# A nanobody against eukaryotic translation initiation factor 5A

The target is eukaryotic translation initiation factor 5A from Branchiostoma floridae.

Target sequence: MADALYLILTLTLLRSTYGEFESTNEAGAKCTYPMQASRLRQNDHVMLKGRPCKIVEIGSVAEEKHGHSKVTIVGVDIFTGQKYEEVVPSTHICDAPHVSRKVYPVMGVSDGVLETMDDEGRLRRDWKLPEGDLGKEIQTRVDRGDVNFLVTALSACGEEKVVGTKEYNYY

Starting nanobody, numbered sequentially along the chain: QVQLQESGGGLVQPGGSLRLSCAASGSVFGILNQGWYRQPPGKQREWVATITRNGRAYYADSVKGRFAISRDNAKNTVYLQMNDLKPEDTAVYYCNALMGWASSWGQGTQVTVSS

The two are predicted to dock like this:
Amino acid sequence: MADALYLILTLTLLRSTYGEFESTNEAGAKCTYPMQASRLRQNDHVMLKGRPCKIVEIGSVAEEKHGHSKVTIVGVDIFTGQKYEEVVPSTHICDAPHVSRKVYPVMGVSDGVLETMDDEGRLRRDWKLPEGDLGKEIQTRVDRGDVNFLVTALSACGEEKVVGTKEYNYY
Amino acid sequence: QVQLQESGGGLVQPGGSLRLSCAASGSVFGILNQGWYRQPPGKQREWVATITRNGRAYYADSVKGRFAISRDNAKNTVYLQMNDLKPEDTAVYYCNALMGWASSWGQGTQVTVSS
Repeated sequence: MADALYLILTLTLLRSTYGEFESTNEAGAKCTYPMQASRLRQNDHVMLKGRPCKIVEIGSVAEEKHGHSKVTIVGVDIFTGQKYEEVVPSTHICDAPHVSRKVYPVMGVSDGVLETMDDEGRLRRDWKLPEGDLGKEIQTRVDRGDVNFLVTALSACGEEKVVGTKEYNYY
Repeated sequence: QVQLQESGGGLVQPGGSLRLSCAASGSVFGILNQGWYRQPPGKQREWVATITRNGRAYYADSVKGRFAISRDNAKNTVYLQMNDLKPEDTAVYYCNALMGWASSWGQGTQVTVSS
């Protein structure tokens, strides 16, 4: 009983000490899967300039010499919002990130740090409040005593960010 | 799943006190937040107080300083101490428990504040 609780607290502490997990072992850790550029579509995810991006625009251009087509990819970094553009041969093998979304119950906010509970029942203090309107919304709700909501966290390649809120079903 | 049973309601004069209890049974390890809501006569159910799994308490502005929520983990029971009661506190009080994205409700206990 106590050993499981200790392990949960230890894992939480390690996460908070090192921030967002980044891959530090390239040999066996794969956060992406291969995807040929010609198979990418708008709203897919692809690594651009080392960043996990959501494709907002994709198109083909014919190469004047030899008839090989190229794919122009415009993507937005799913964490920072920065736009990136690359042009690659249609046969190029891109890296596509595994992207996940999870919801977490809010437990409160303390010193600008969001407190949540994970799927394993562990208290988490890994995230500061998001910048901008979302963080202000969360802080305002908590300041008024409304902690009865969920946050949505987006994860890819060792990074995590709170990207939204979600309401409980009270039926 | 989780079953909730309220108790402690009744008739009290203005300025009086009551303590409500909410006993939880069943799969109680999944409970995250617990709290109290109330439904005044002819009005919609409104939030009163919440205690989180990590022990923090939150209150609606209308009850701050008069009500106190607490939890006894050994008894799986949440309490609402209501002091300085006013006629506008008259309502059916419901206990609530949040478990992930869903919730459980009790059946309600009547509190009436009247001279």

All structures and binding outcomes here are computed predictions, not measurements.

## CDR3 and CDR2 contacts

The first variant is p.Gly100Val, in the binder's CDR3. The starting design has no reliable pose, so Gly100 has no assignable contacts. For binding to the target, the substitution is predicted to be beneficial, and the variant becomes the incumbent, the best design so far. Val100 rests against target Thr10 and Leu14. It probably helps by adding nonpolar surface or stiffening the loop.

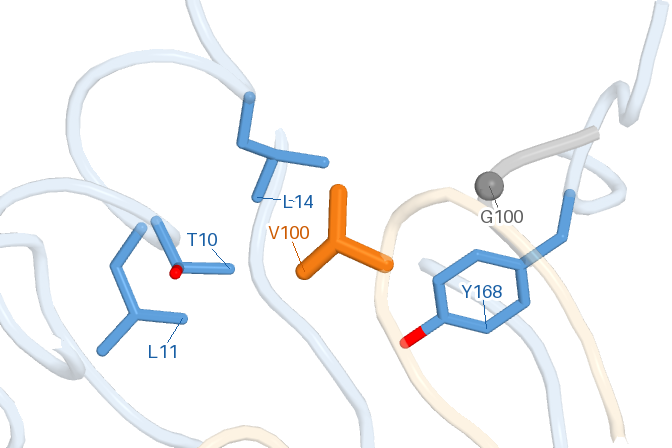
Close-up of p.Gly100Val near target Thr10 and Leu14, with the old residue gray, the new side chain orange and target residues blue. Only one of the repeated predictions is pictured each time, with dashes for its possible hydrogen bonds; some don't hold up in repeat predictions, and the text doesn't count them.

In CDR2, p.Asn54Ile replaces an amide lying against target Leu123. It is a predicted gain for binding and is carried forward. Ile54 keeps Leu123 and also reaches target Met107, and a branched hydrocarbon likely suits these two nonpolar neighbors better.

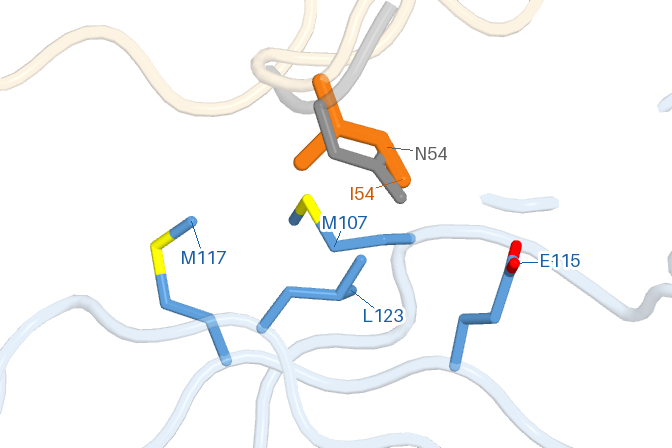
p.Asn54Ile with target Met107, Glu115, Met117 and Leu123.

Variant p.Arg53Glu/p.Tyr58Glu alters two CDR2 residues: Arg53 touches target Leu7 and Met117, and Tyr58 covers target Val142, Gly145 and Val147. With both substitutions, binding is likely to be much poorer, so the incumbent stays. The model finds no dependable pose. Carboxylates plausibly fit these nonpolar patches badly, though their effects cannot be separated.

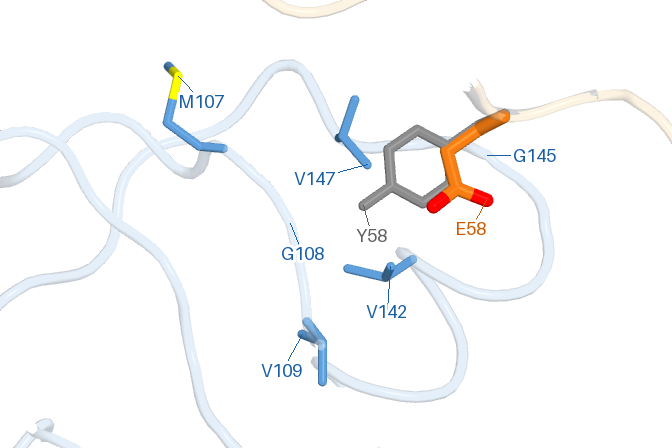
p.Tyr58Glu, laid onto the earlier design's pose, near target Val142, Gly145 and Val147.

## The loops around target Pro105, Met117 and Tyr170

Variant p.Asn33Trp/p.Ala102Arg/p.Ser103Leu spans CDR1 and CDR3. Asn33 hydrogen-bonds to target Asn148, the Ala102 backbone bonds to target Tyr170, and Ser103 contacts target Tyr170 and Tyr171. The variant is predicted to be strongly affinity-lowering and is dropped. Trp33 lies on Val147 and Asn148 without the hydrogen bond, while Arg102 and Leu103 only graze Tyr170. Binder Met99 also loses its backbone bond to Tyr170. Despite new CDR2 contacts, the combined bulk may unseat the loops.

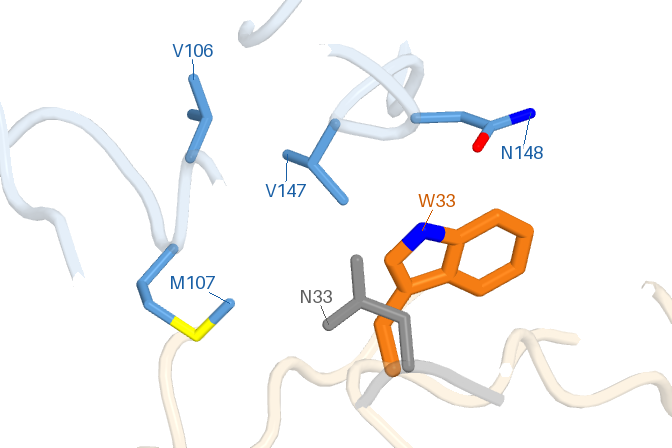
p.Asn33Trp with target Val106, Met107, Val147 and Asn148.

Next is p.Leu32Ile/p.Met99Tyr. Leu32, in CDR1, sits against target Pro105 and Tyr168, and Met99, in CDR3, makes that backbone bond to Tyr170. For binding, the pair is modelled as detrimental and is not kept. Tyr99 preserves the bond, while Ile32 trades Tyr168 for Met117. Binder Phe29, Arg56 and Trp101 each lose a contact, which suggests a wider disturbance that neither substitution alone can be blamed for.

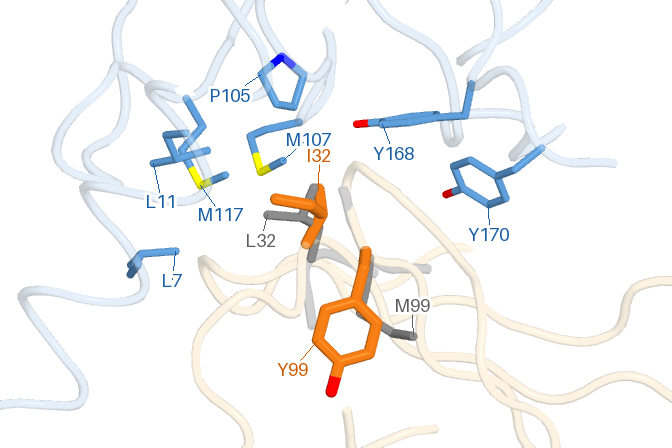
p.Leu32Ile/p.Met99Tyr with target residues including Pro105, Met117, Tyr168 and Tyr170.

With p.Arg53Tyr, a ring replaces the CDR2 arginine that lies along target Leu7 and Met117. This is a predicted loss for binding, and Arg53 stays. Tyr53 keeps both partners and adds target Met107, so the contacts do not explain the result. Arginine's flexibility or charge may matter.

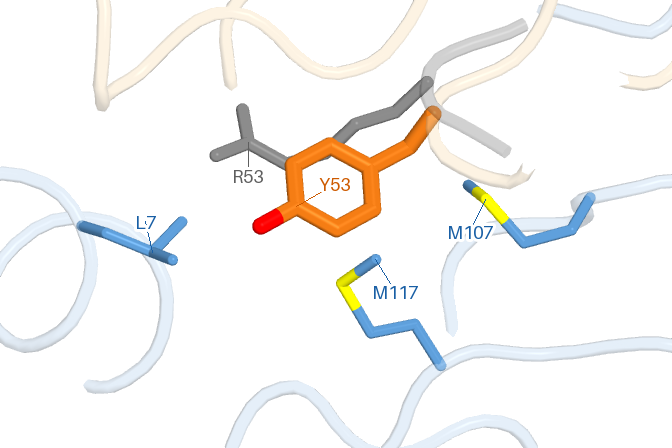
p.Arg53Tyr with target Leu7, Met107 and Met117.

In CDR3, p.Trp101Ser removes an indole resting on target Leu13 and Thr17. If it is made, binding is expected to be poorer, and the incumbent holds. Ser101 just brushes target Tyr170, and binder Leu32 comes off target Pro105. In this pose, the lost packing apparently goes uncompensated.

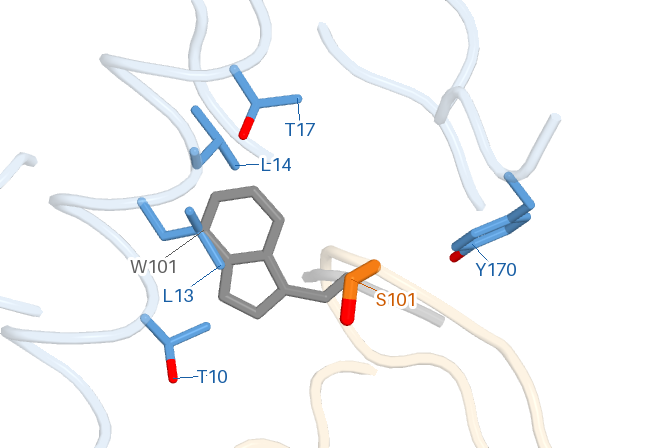
p.Trp101Ser with target residues including Leu13, Thr17 and Tyr170.

Variant p.Leu32Asp/p.Leu98Pro replaces two leucines. Leu32 contacts target Pro105 and Tyr168, while Leu98, in CDR3, nestles among target Asn148, Tyr168, Tyr170 and Tyr171. The variant is modelled as sharply affinity-lowering and is set aside. No credible pose remains. A charge beside nonpolar rings, a proline constraining the base of CDR3, or both could be responsible.

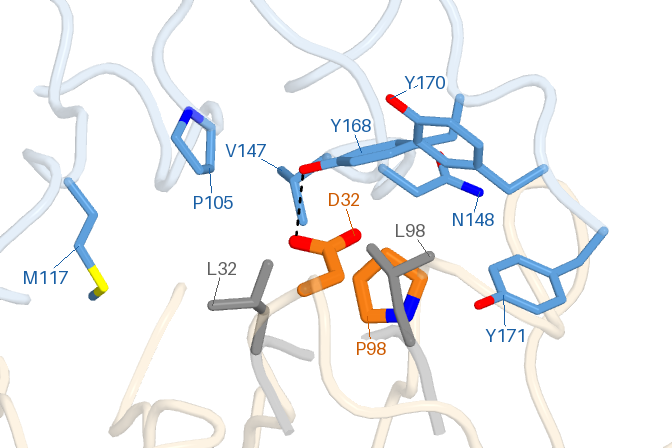
p.Leu32Asp/p.Leu98Pro with target residues including Pro105, Asn148, Tyr168 and Tyr170.

Substitution p.Arg53His returns to the CDR2 arginine against target Leu7 and Met117. For binding, it is predicted to be highly detrimental, and Arg53 is retained. His53 touches the same two residues, although binder Leu32 loses target Pro105. The contacts say little about so large a drop. As with tyrosine, a ring may be a poor stand-in for a long, flexible cation.

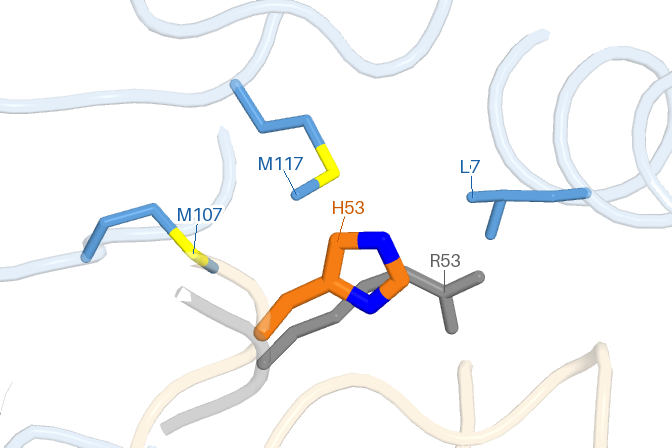
p.Arg53His with target Leu7, Met107 and Met117.

Variant p.Gly30Asn/p.Leu32Ala/p.Trp101Gly changes CDR1 and CDR3 together. Gly30 grazes target Tyr6, Leu32 contacts target Pro105 and Tyr168, and Trp101 lies on target Leu13 and Thr17. The combination is a computed gain for binding and becomes the incumbent.

The pose shifts. Ala32 meets Pro105 and Met117, Asn30 lightly touches Met117 and Asp119, and Gly101 skims Val103, Leu150 and Tyr168. Binder Phe29 leaves target Asp3 and Tyr6, and binder Trp47 leaves target Arg144. New hydrogen bonds join binder Asn33 to the target Val106 backbone, and framework Tyr37 to target Asn148 and Tyr170. Smaller side chains may permit this reseating, which would explain why losing Trp101 is tolerated here, but no single substitution can be credited.

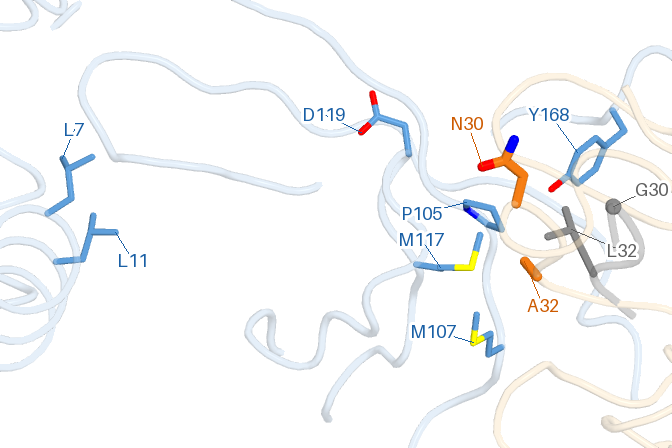
p.Gly30Asn and p.Leu32Ala with target residues including Pro105, Met117, Asp119 and Tyr168.

## The surface around target Met107, Val147 and Asn148

Substitution p.Tyr58Arg replaces a CDR2 tyrosine that now hydrogen-bonds to the target Met107 backbone and covers target Gly145 and Val147. If it is made, binding is likely to be far poorer, so Tyr58 stays. The variant has no reliable pose. This patch probably wants an uncharged ring, consistent with the earlier glutamate variant.

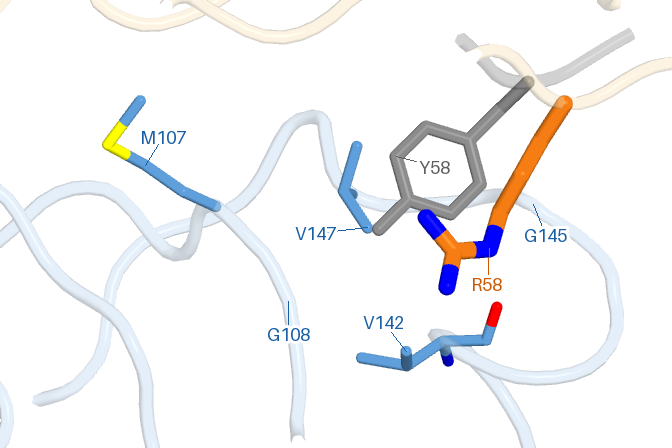
p.Tyr58Arg with target residues including Met107, Gly145 and Val147.

Variant p.Thr52Val swaps a hydroxyl for a methyl where CDR2 touches target Met107. It is predicted to be affinity-preserving, and the incumbent is unchanged. Val52 keeps the contact, as expected from its similar shape. Binder Asn33 and Tyr37 lose their bonds to target Asn148, and binder Leu98 loses target Tyr170, at no evident net cost.

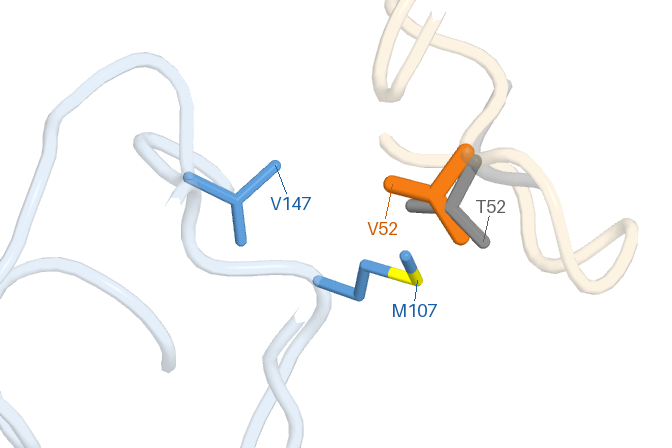
p.Thr52Val with target Met107 and Val147.

Variant p.Asn33Leu/p.Tyr58Phe removes two polar groups. Asn33 bonds to target Asn148 and the backbones of Val106 and Val147, and Tyr58 bonds to the target Met107 backbone. For binding, the pair is modelled as neutral and is not adopted. Leu33 lies against Val147 and Tyr168, and Phe58 still covers Gly145 and Val147. Binder Arg56 gains a bond to target Ser110, and binder Ser103 to the target Asn169 and Tyr170 backbones. These and the new packing may offset the lost bonds.

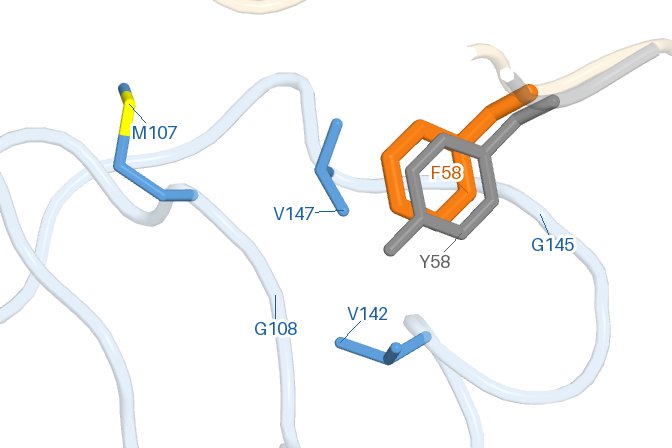
p.Tyr58Phe with target residues including Met107, Gly145 and Val147.

In CDR2, p.Thr50Ile replaces a threonine hydrogen-bonded to target Asn148. It is a large predicted loss for binding and is discarded. Ile50 presses against Val147 and Asn148 but cannot make the bond. Binder Asn33 loses its bond to the Val147 backbone, and binder Leu98 loses target Tyr170. The site seems to need a small polar side chain.

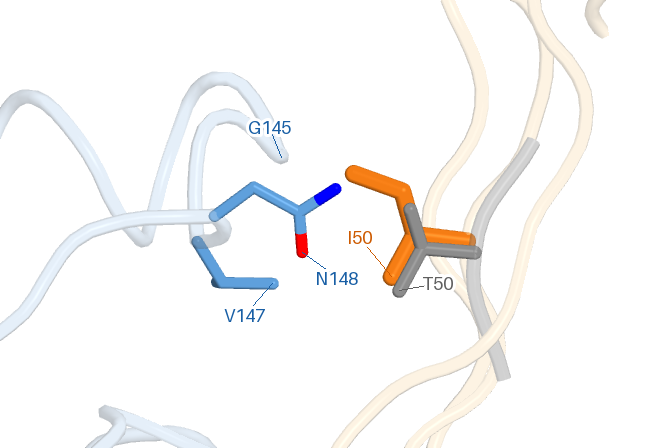
p.Thr50Ile with target Gly145, Val147 and Asn148.

## CDR1 and the contacts at target Asn148 and Tyr170

Variant p.Phe29Ser/p.Thr52Val changes Phe29, which only grazes target Gly121 from CDR1, and Thr52, which touches target Met107. With both, binding is expected to be better, and the variant becomes the incumbent. Ser29 has no stable partner, and Val52 stays on Met107. Binder Ser103 gains bonds to the target Asn169 and Tyr170 backbones, and framework Trp105 to the Tyr170 backbone, while bonds to target Val106, Asn148 and Tyr168 lapse. Since p.Thr52Val alone is neutral on the same background, the gain points to Ser29, at least alongside Val52. Shedding an underused ring may let the binder settle toward Tyr170.

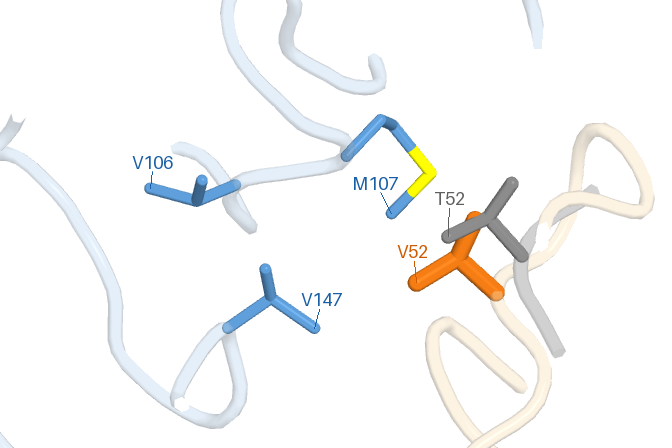
p.Thr52Val with target Val106, Met107 and Val147.

Substitution p.Asn33Asp puts a charge on the CDR1 residue bonded to target Asn148 and the Val147 backbone. It is predicted to be strongly affinity-lowering, and Asn33 stays. Asp33 makes only glancing contacts, binder Arg53 leaves target Met107, and binder Ser103 stops packing against target Tyr170. Leucine is tolerated here alongside Phe58, so burying a charge is a likelier cause than the lost hydrogen bonds alone.

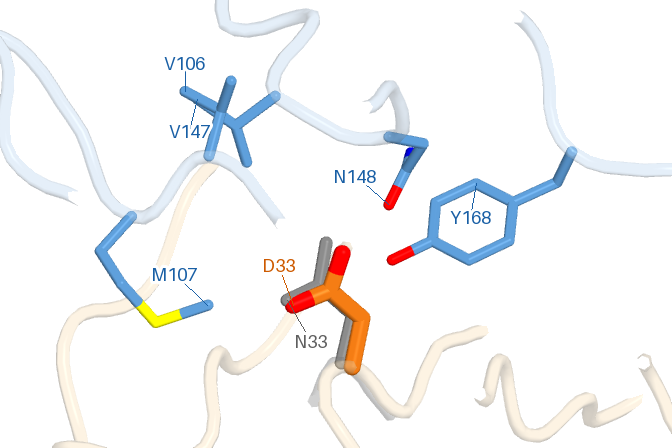
p.Asn33Asp with target residues including Val106, Val147 and Asn148.

In CDR3, p.Ser103Arg enlarges the serine bonded to the target Asn169 and Tyr170 backbones. For binding, it is computed to be detrimental and is not kept. Arg103 touches Tyr170 but makes neither bond, and binder Tyr37, Leu98 and Trp105 each lose an interaction with that tyrosine. A long side chain probably crowds this cluster, as leucine may have done earlier.

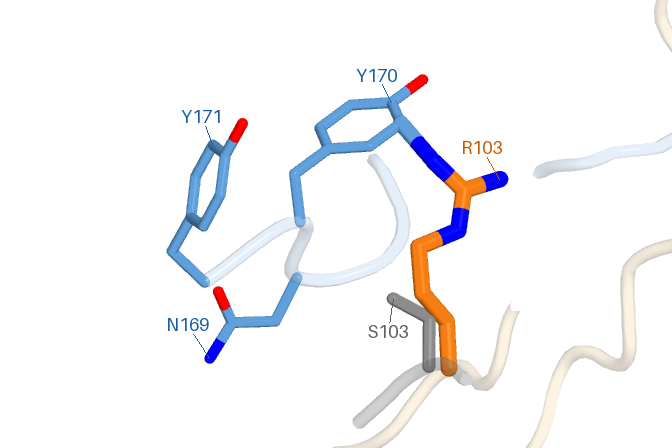
p.Ser103Arg with target Asn169, Tyr170 and Tyr171.

Variant p.Arg53Tyr/p.Tyr58Trp/p.Leu98Ile spans CDR2 and CDR3. Arg53 lies on target Met107 and Met117, Tyr58 bonds to the Met107 backbone and covers Gly145 and Val147, and Leu98 contacts target Asn148, Tyr168 and Tyr170. The combination is a heavy predicted loss for binding, and the incumbent stands. No trustworthy pose emerges. Tyr53 already scores poorly by itself on an earlier design, and the larger ring or altered branching may add to the damage.

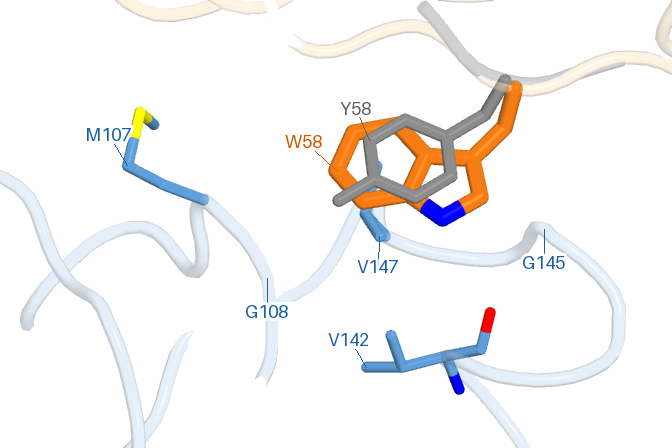
p.Tyr58Trp, laid onto the earlier design's pose, near target Met107, Gly145 and Val147.

## What the target wants from a binder

The best design carries p.Phe29Ser/p.Gly30Asn/p.Leu32Ala/p.Thr52Val/p.Asn54Ile/p.Gly100Val/p.Trp101Gly. It has a confidently modelled interface and is predicted to bind far better than the start.

Its sequence: QVQLQESGGGLVQPGGSLRLSCAASGSVSNIANQGWYRQPPGKQREWVATIVRIGRAYYADSVKGRFAISRDNAKNTVYLQMNDLKPEDTAVYYCNALMVGASSWGQGTQVTVSS

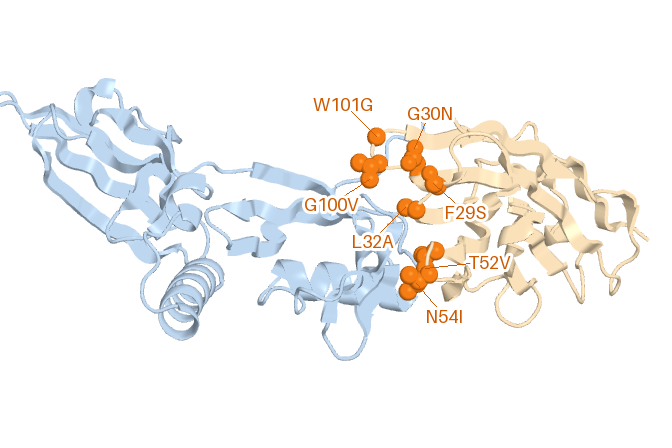
The whole final complex, with the target pale blue, the binder pale orange and side chains that differ from the start as orange spheres.

The predictions favor nonpolar cover for target Pro105, Met107, Met117 and Leu123, supplied by binder Ala32, Val52, Ile54, Val100 and the stem of Arg53. Nearby, binder Arg56 forms a salt bridge with target Glu115, though it lies close to the like charge of target Arg125. Over target Gly145 and Val147, the predictions favor tyrosine or possibly phenylalanine at binder position 58, with framework Trp47 also on Gly145.

At target Asn148, they favor compact, uncharged partners: binder Thr50 and Asn33, the latter apparently more replaceable. Target Tyr170 gathers binder Tyr37, Leu98, Ser103 and Trp105, and a small hydrogen-bonding residue at 103 suits it best among those tried.

On the binder, the predictions argue against charge at 33 or 58, rings at 53, isoleucine at 50 and long side chains at 103. Replacing Leu98 fares poorly too, though it is tested only in combination. Extra bulk is no guarantee of better predicted binding, since the best design has smaller residues than the start at 29, 32 and 101.